# Questions on a nanobody and its thioredoxin-domain target

The target is a thioredoxin domain-containing protein from Cystobacterineae bacteria; the chain shown may be only one domain of it. The binder is a nanobody, a single antibody domain that makes most of its contacts through three loops, CDR1, CDR2 and CDR3. Both chains are numbered sequentially along the sequences shown.

Target sequence: MPLRRDIPLFQLATEDGHERGTRKAWQRREMVVALLHANCEDCQRLHAELEALAPGWHEEEVEAFTVMMPGQPGEPVLPGALKDEQGTVTWKLSECFGRVPGTAVVAVASRFGELYGVVEVHGQPTARVLAEALEWLDLAQRQCGECSAPLWD

Starting binder sequence: QVQLQESGGGLVQPGGSLRLSCAASGRTLRSHSVSWFRQAPGKEREFVAVAARRRRRAFYADSVQGRFTVSRDDAKNTVYLQMNSLKPEDTAVYYCAIMILVGPGEYDRYWGQGTQVTVSS

Co-folded model of the target and the binder:
């Protein structure tokens, strides 16, 4: 039975230099962290779905991060994803998630960095991966709703 | 103690429609995404759809996309699966499920009892 772990803090940039990280979500937004391959159809499809969900999630106090794992030179990029060229964030996240580095996953953490669940991308349909991530997100947000929302209603 | 009760199953001809209900007691569904799964004889339970909370987008298995629709009535603590254009391959026991705490630091899916859907041709 895994112990609850805290996700490591990270700050990464997109292909065009825009930086994003966990610090701005800390204590404010639940986090959905996808650790994906650039040159993988399942990961490309999942990333597209996460990008479509992100604006609505942002309004629901959720921040989505796609961390693009290191790849071979000349591989495509996931549009808008955070590049982890050194592999340092990939390695730290994979260790936290209890997975071998290079395993594509979607992880859900509370706004306090508490890891709730890890869903493997491969071996199941994208819709099931997203559905499981939503279930974990609902659990995390119920707890944070008690901490940050009015107790009435 | 949470209870999930599916209902609305039955025998229907191909092309027909059914509406399944998943009613909960002992816990509000308002803050949960509620998943529908199905299990045909001799097969593993497979994902069908998720009724996301609030106005978030629902997700469907490719095999049911465009034919099935989920909805929720939080006041009745109930989630629905509208199944249209039913096919013989939709024959299965249908379950709803939510994620709950089952032990110290351990979460798992809690399943309803299931409702049989039979599409005969």
């Amino acid at each position: 039975m895994p112990l609850r772990r805290d996700i490591p803090l990270f700050q990464l940039a997109t292909e065009d230099g825009h930086e994003r990280g966990t610090r701005k979500a800390w204590q404010r937004r639940e986090m959905v962290v996808a650790l994906l391959h650039a040159n993988c159809e399942d990961c490309q499809r999942l990333h597209a779905e996460l990008e479509a969900l992100a604006p609505g999630w942002h309004e629901e106090e959720v921040e989505a991060f796609t961390v693009m794992m290191p790849g071979q030179p000349g591989e495509p990029v996931l549009p808008g994803a955070l590049k982890d060229e050194q592999g340092t964030v990939t390695w730290k996240l994979s260790e936290c998630f209890g997975r071998v580095p290079g395993t594509a996953v979607v992880a859900v953490a509370s706004r306090f960095g508490e890891l709730y669940g890890v869903v493997e991308v491969h071996g199941q349909p994208t819709a099931r991966v997203l559905a499981e991530a939503l279930e974990w997100l609902d659990l995390a947000q119920r707890q944070c709703g008690e901490c940050s929302a009015p107790l009435w209603d | 103690q949470v209870q999930l009760q599916e209902s609305g199953g039955g025998l229907v001809q191909p092309g027909g429609s059914l509406r399944l209900s998943c009613a909960a007691s002992g816990r509000t569904l308002r803050s949960h995404s509620v998943s529908w799964f199905r299990q045909a004889p001799g097969k593993e339970r497979e994902f069908v759809a998720v009724a996301a909370r609030r106005r978030r987008r629902a997700f469907y298995a490719d095999s049911v996309q465009g034919r099935f629709t989920v909805s929720r009535d939080d006041a009745k603590n109930t989630v629905y699966l509208q199944m249209n254009s039913l096919k013989p391959e939709d024959t299965a026991v249908y379950y709803c499920a939510i994620m709950i705490l089952v032990g110290p630091g351990e979460y798992d899916r809690y399943w309803g009892q299931g409702t049989q859907v039979t599409v005969s041709s």

The modelled site is largely helical. It mixes acidic target residues (Glu49, Glu132, Glu135, Asp138) with greasy ones (Leu53, Leu130, Leu134, Trp136, Leu139), and the target's Arg128 and Arg142 lie among them. Poses and binding effects alike are computed, not measured, so read each one as a prediction. Each mutant is compared with the parent sequence, the best design so far.

1. Determine whether predicted binding rises after Arg109Pro in CDR3. No, it falls, and by a large margin, so the parent sequence stays unchanged. In the parent, the binder's Arg109 forms salt bridges with the target's Glu132 and Glu135, though it also sits near the like-charged Arg128. The mutant gives no reliable pose. Proline has no charge to offer the two glutamates, which probably matters here.

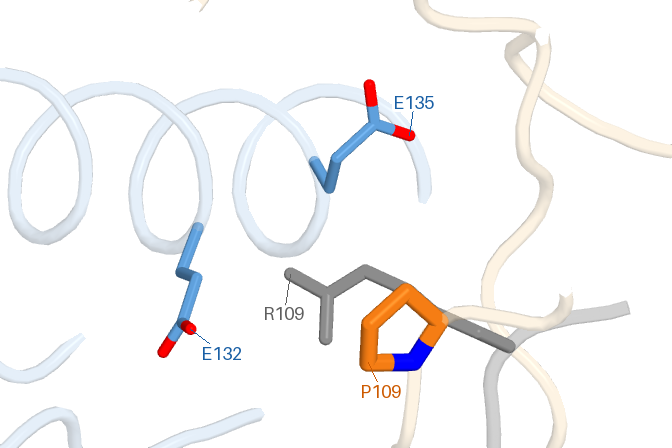
Close-up of Arg109Pro near the target's Glu132 and Glu135, with the old side chain gray, the new one orange and the target's residues blue. Dashes in these pictures mark polar contacts in a single prediction; the description keeps to bonds found in a majority of the models.

2. Would you say Ser33Ile, in CDR1, pushes the binder's predicted affinity up or down? Down, and far down; the mutation is not kept. Ser33 hydrogen-bonds to the target's Asp138 through both its backbone and its side chain. The model cannot place the mutant with confidence. Isoleucine is bulkier, and its side chain cannot hydrogen-bond, so it is likely a poor partner for an aspartate.

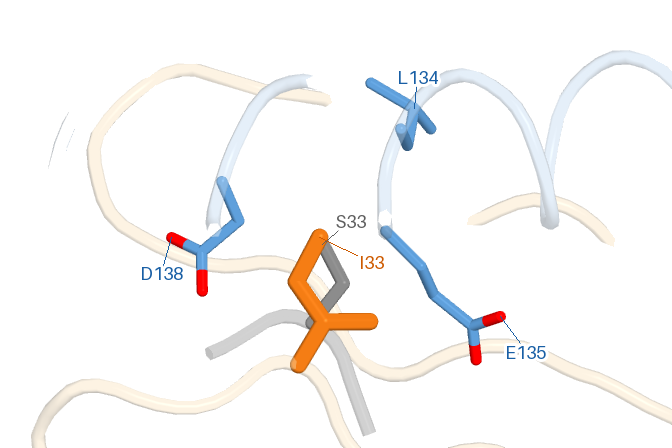
Close-up of Ser33Ile near the target's Leu134, Glu135 and Asp138.

3. Is the predicted effect of Ser33Glu/Tyr107Thr on affinity positive, negative or null? Strongly negative, and the parent sequence is retained. Ser33 is the Asp138 partner just described. Tyr107, in CDR3, hydrogen-bonds to the target's Arg4 and lies against Trp136 and Leu139. No dependable pose emerges for the double mutant. Glutamate would bring negative charge towards Asp138, and threonine lacks an aromatic ring; either could hurt, and this mutant cannot separate them.

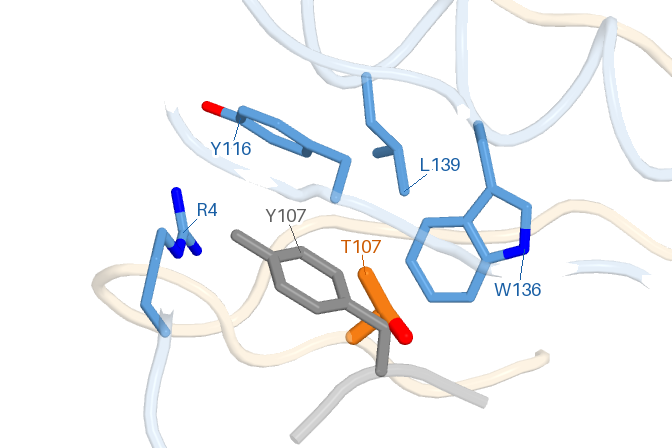
Close-up of Tyr107Thr, with the variant laid onto the earlier design's pose, near the target's Arg4, Tyr116, Trp136 and Leu139.

4. Classify the Arg56Thr/Tyr107Phe mutant as affinity-enhancing, affinity-reducing or neutral toward the target. Neutral, by prediction, and neither mutation is carried forward. In CDR2, Arg56 rests on the target's Glu60 and hydrogen-bonds to Gln141; Thr56 instead hydrogen-bonds to Trp57 and touches Leu134. Phe107 gives up the tyrosine's hydrogen bond to Arg4 but still covers Trp136 and Leu139, and reaches Met1 and Tyr116 too. Keeping an aromatic ring at 107 may be what preserves that side of the interface.

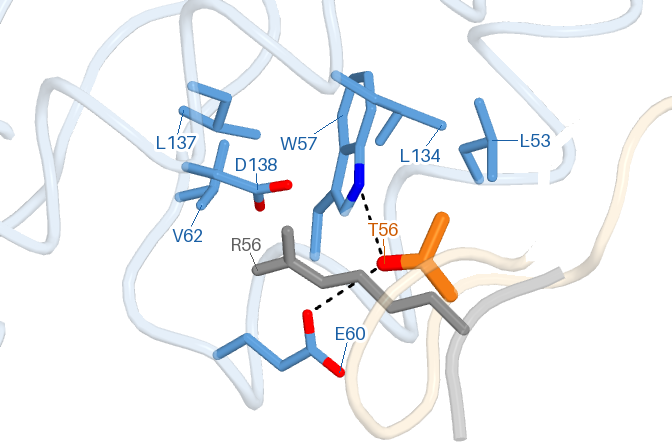
Close-up of Arg56Thr near the target's Leu53, Trp57, Glu60, Leu134 and Asp138.

5. Should you expect Arg57His/Phe59Asn, both in CDR2, to leave predicted binding intact, or to change it? To change it, much for the worse; the parent sequence stands. Arg57 makes a salt bridge with the target's Glu49, while Phe59 sits on Leu53, Leu130 and Leu134. The mutant has no trustworthy pose. Asparagine is polar and smaller than phenylalanine, a doubtful match for three leucines, but the two mutations came together and the blame cannot be divided.

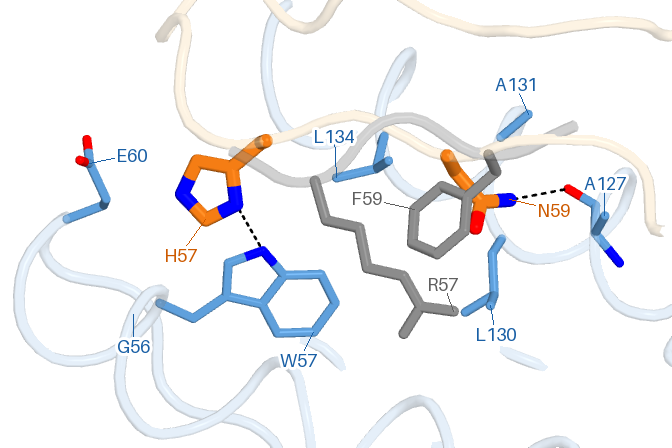
Close-up of Phe59Asn and Arg57His near the target's Gly56, Trp57, Glu60, Leu130 and Leu134.

6. Quick one: does Ser33Leu/Arg53Leu make the binder bind the target better? No, it is predicted to bind far worse, and neither mutation is kept. Both original residues engage the target's Asp138: Ser33 by hydrogen bonds, and Arg53, in CDR2, by a salt bridge, with a further hydrogen bond to Gln141. The mutant's pose is unresolved. Two greasy leucines can supply neither charge nor hydrogen bonds to an aspartate, a likely reason for the loss, though the share of each is unknown.

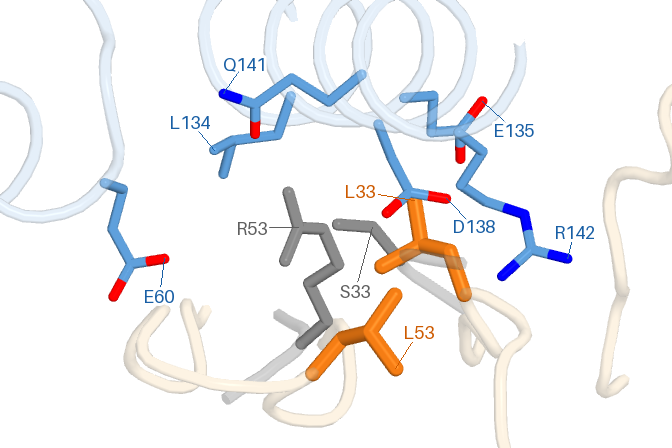
Close-up of Ser33Leu and Arg53Leu near the target's Glu60, Asp138, Gln141 and Arg142.

7. Determine whether predicted binding rises after Arg30Lys in CDR1. No, it stays about level, and the parent sequence keeps its arginine. Arg30 only grazes the target's Asp153, and Lys30 has no lasting contact at all. The hydrogen bond from the binder's His32 to the target's Arg142 also disappears, at no evident cost. The swap keeps the positive charge, at a position that seems to contribute little.

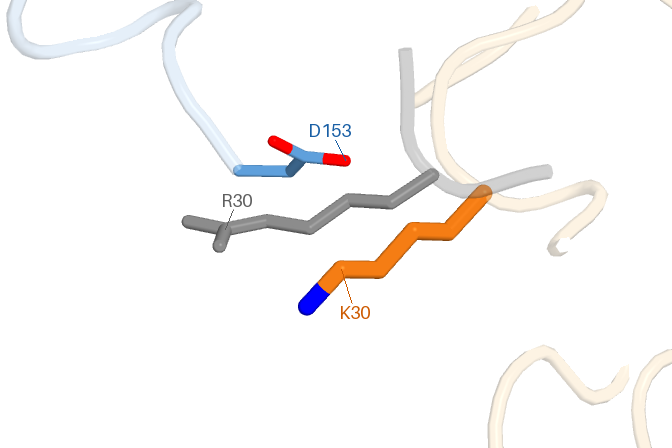
Close-up of Arg30Lys near the target's Asp153.

8. What is your opinion of Phe59Met/Arg109Tyr: does it push predicted affinity up or down? Down, by a wide margin, so both mutations are dropped. Phe59 covers the target's leucines at 53, 130 and 134; Arg109 pairs with Glu132 and Glu135. The double mutant yields no firm pose. Tyrosine has no positive charge for those glutamates, and methionine, though greasy, has no ring. The first change looks the more suspect, since Arg109Pro alone also fails, but the effect of Phe59Met remains open.

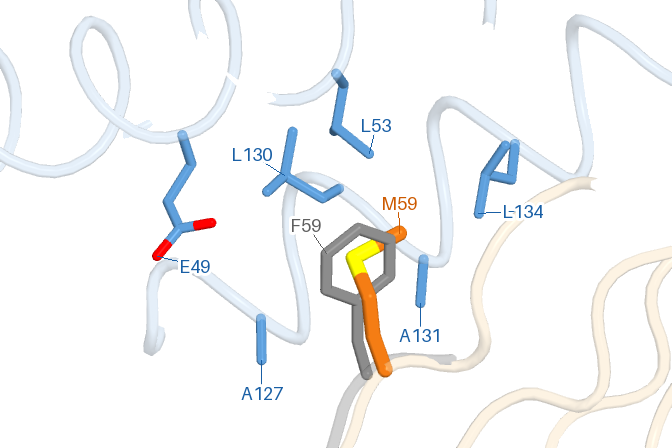
Close-up of Phe59Met near the target's Leu53, Leu130, Ala131 and Leu134.

9. Is the predicted effect of Arg109Gln on affinity positive, negative or null? Negative, and large; the parent sequence is unchanged. The arginine's salt bridges to the target's Glu132 and Glu135 are again at stake, and again the mutant has no settled pose. Glutamine is polar but uncharged, so polarity alone appears not to be enough here.

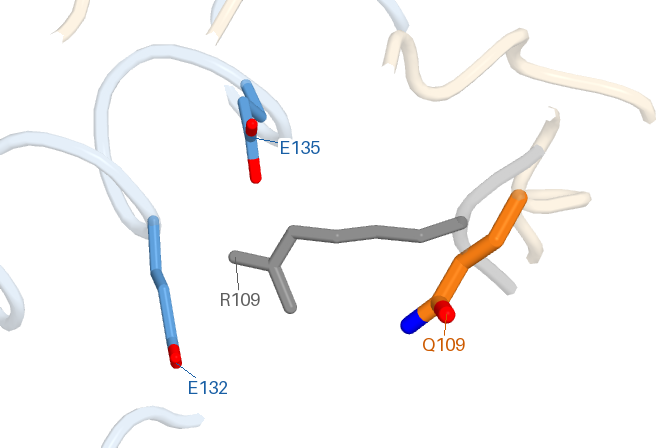
Close-up of Arg109Gln, with the variant laid onto the earlier design's pose, near the target's Glu132 and Glu135.

10. Classify the Arg54Tyr mutant, changed in CDR2, as affinity-enhancing, affinity-reducing or neutral. Affinity-enhancing, by prediction, and Tyr54 joins the parent sequence. Arg54 hardly meets the target's Glu60. Tyr54 lies against Leu53, Gly56, Trp57 and Glu60, and its side chain hydrogen-bonds to the backbone of Leu53 and Trp57. Nearby, Arg53 gains a salt bridge with Glu60 and Arg55 one with Glu59, while Arg57 loses its own with Glu49. An aromatic, partly polar side chain plausibly suits this mixed surface better.

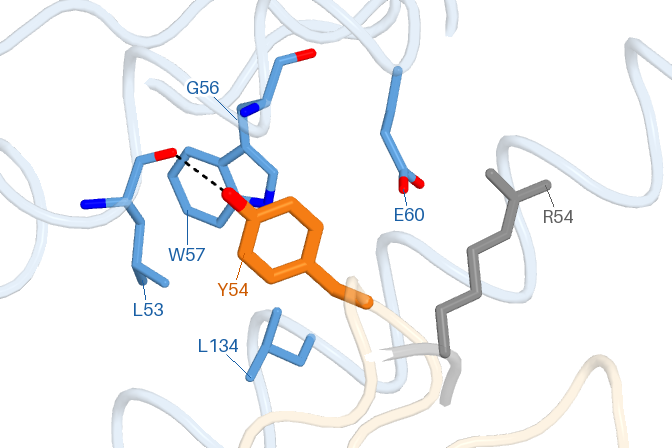
Close-up of Arg54Tyr, with the old binder laid onto the new pose, near the target's Leu53, Gly56, Trp57 and Glu60.

11. Should you expect His32Tyr/Met99Arg to leave predicted binding intact, or to change it? To change it, for the better; both mutations are carried forward. In CDR1, His32 has only slight contact with the target's Asp138 and Arg142, whereas Tyr32 settles against Arg142. In CDR3, Met99 touches Glu135 and Leu139; Arg99 keeps those contacts, adds Trp136 and forms a salt bridge with Glu135. The new charge pairing is a likely contributor, but the two mutations were not tested apart.

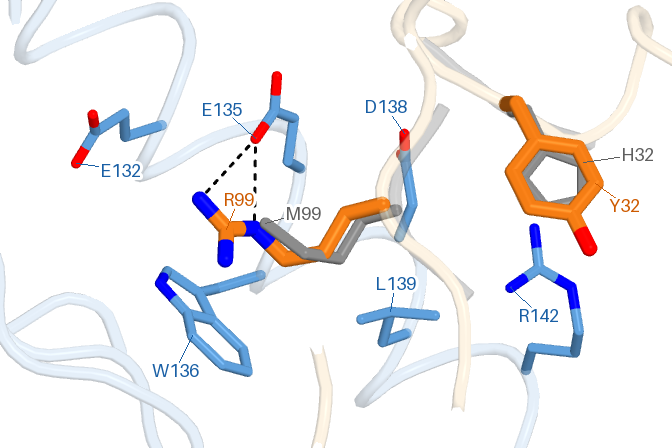
Close-up of Met99Arg and His32Tyr near the target's Glu135, Trp136, Leu139 and Arg142.

12. Does Ala52Gly, in CDR2, make the binder bind the target better? No, predicted binding is far worse, and Ala52 stays. The alanine itself only brushes the target's Leu134, and glycine loses even that. The larger changes are next door: Arg53 loses its salt bridge with Glu60, and Tyr54 loses its contacts with Leu53. Arg56 gains salt bridges with Glu60 and Asp138, yet these do not compensate. The contacts only partly explain so large a drop.

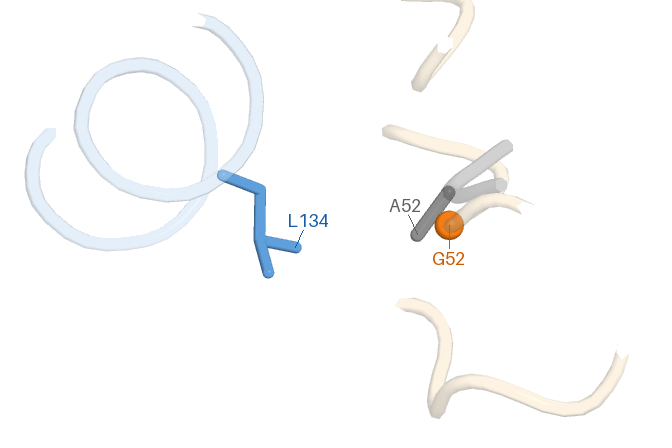
Close-up of Ala52Gly near the target's Leu134.

13. Determine whether predicted binding rises after Tyr32Ser/Ser35Tyr, both in CDR1. No, it falls steeply, and the parent sequence is kept. Tyr32 rests on the target's Arg142, and Ser35 hydrogen-bonds to Glu135. Ser32 makes no stable contact, while Tyr35 reaches Pro150, Leu151 and Trp152 as the binder takes up a different pose. Tyrosine is much larger than serine, which may be why the old arrangement is lost, but the pair cannot be untangled.

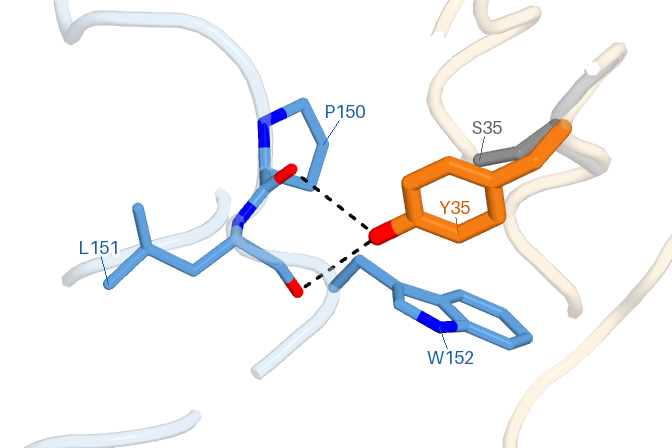
Close-up of Ser35Tyr, with the old binder laid onto the new pose, near the target's Pro150, Leu151 and Trp152.

14. Up or down: where does Tyr107Pro push the predicted affinity? Down, and sharply, so Tyr107 remains. In the current parent, Tyr107 lies against the target's Tyr116, Trp136 and Leu139. Pro107 still touches the last two but not Tyr116, and the binder's Tyr54 trades its contacts with Leu53 and Gly56 for others at Leu137 and Gln141. Proline is smaller and not aromatic, a probable handicap on this surface.

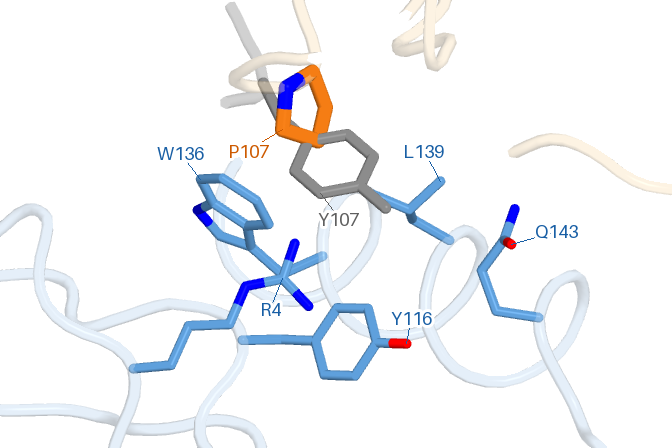
Close-up of Tyr107Pro near the target's Arg4, Tyr116, Trp136 and Leu139.

15. Is the predicted effect of Glu106Leu, in CDR3, positive, negative or null? Negative, plainly though not drastically, and the mutation is not kept. Glu106 lies against the target's Met1, and Leu106 holds no steady contact. Why a greasy leucine should fail beside a methionine is not clear from the contacts.

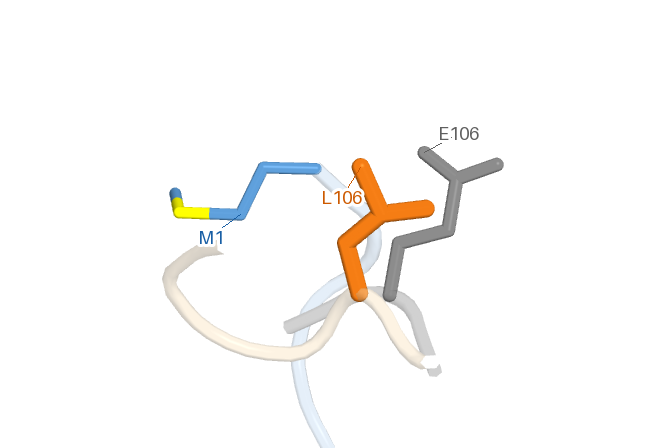
Close-up of Glu106Leu near the target's Met1.

16. Classify the Arg55Ser/Tyr107Lys mutant as affinity-enhancing, affinity-reducing or neutral. Strongly affinity-reducing, by prediction; the parent sequence holds. Arg55 covers the target's Gly56 and forms a salt bridge with Glu59, and Tyr107 supplies the aromatic contacts seen above. The mutant's pose is uncertain. Serine lacks the charge and lysine the ring, so either loss could contribute.

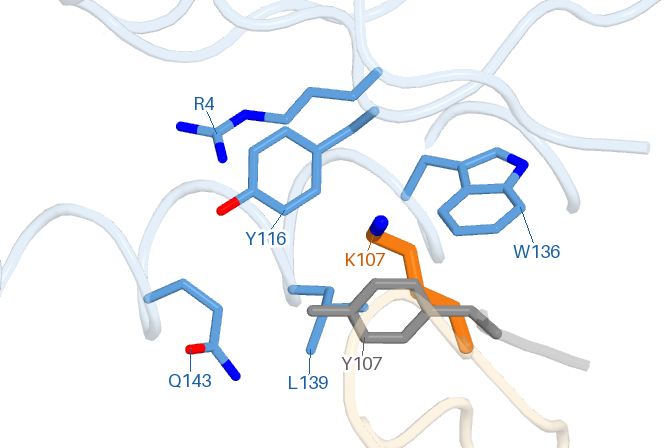
Close-up of Tyr107Lys near the target's Arg4, Tyr116, Trp136 and Leu139.

17. Should you expect Gly105Phe, in CDR3, to leave predicted binding intact, or to change it? To change it, for the worse, so Gly105 stays. The glycine scarcely meets the target's Met1 and Arg4, while Phe105 lies firmly on Arg4. Elsewhere, the binder's Asp62 loses its salt bridge with the target's Arg45. That lost charge pairing may outweigh the added contact.

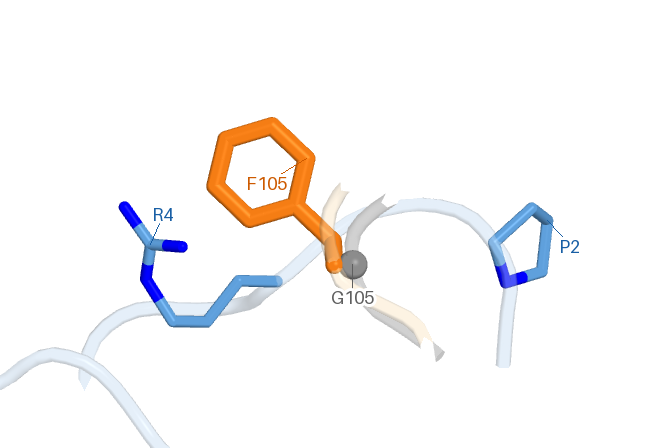
Close-up of Gly105Phe near the target's Pro2 and Arg4.

18. Does Ser33Trp improve predicted binding to the target? No, it is far worse, and Ser33 stays. Trp33 still hydrogen-bonds to the target's Asp138 and adds contacts with Leu134 and Glu135. But the pose shifts: Ser35 loses its hydrogen bond to Glu135, Phe47 loses contact with Ala127 and Ala131, and Arg53 ends up near the like-charged Arg142. Tryptophan's bulk is the likely problem.

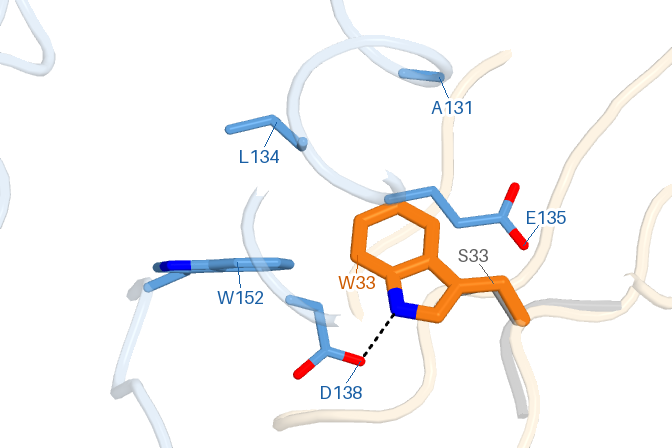
Close-up of Ser33Trp, with the old binder laid onto the new pose, near the target's Ala131, Leu134, Glu135 and Asp138.

The best design is therefore the starting sequence with Arg54Tyr, His32Tyr and Met99Arg. Its predicted binding is far better than the start's, and its modelled interface is confident.

Final binder sequence: QVQLQESGGGLVQPGGSLRLSCAASGRTLRSYSVSWFRQAPGKEREFVAVAARYRRRAFYADSVQGRFTVSRDDAKNTVYLQMNSLKPEDTAVYYCAIRILVGPGEYDRYWGQGTQVTVSS

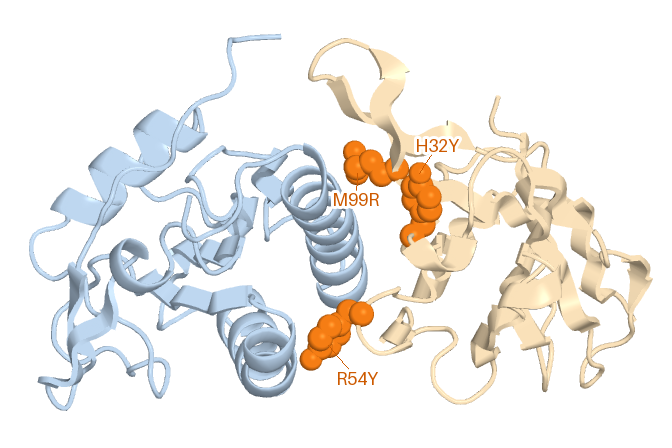
The whole final complex, with the target pale blue, the binder pale orange, and the side chains that differ from the start as orange spheres.

What, then, does this target want from a binder? The predictions favor positive charge facing its acidic helices. Arg109, beside Glu132 and Glu135, is the clearest case: proline and glutamine each fail there alone. Arg99 probably helps at Glu135, though it arrived together with Tyr32. Arg53 and Arg55 look useful beside Glu60, Asp138 and Glu59, but neither was tested alone.

Position 33 favors a small, polar serine next to Asp138; isoleucine and tryptophan each fail alone, and even a retained hydrogen bond does not rescue the bulky one. Position 54 favors tyrosine over arginine, against Leu53, Gly56 and Trp57. Position 107 favors an aromatic ring over Trp136 and Leu139: phenylalanine was tolerated alongside another mutation, while proline alone was not. Phe59 appears to suit the leucines at 53, 130 and 134, but both of its replacements came with a second mutation.

The predictions advise against removing the charge at 109, adding bulk at 33, or trimming Ala52. They also favor keeping Gly105 and Glu106, though the losses there are smaller.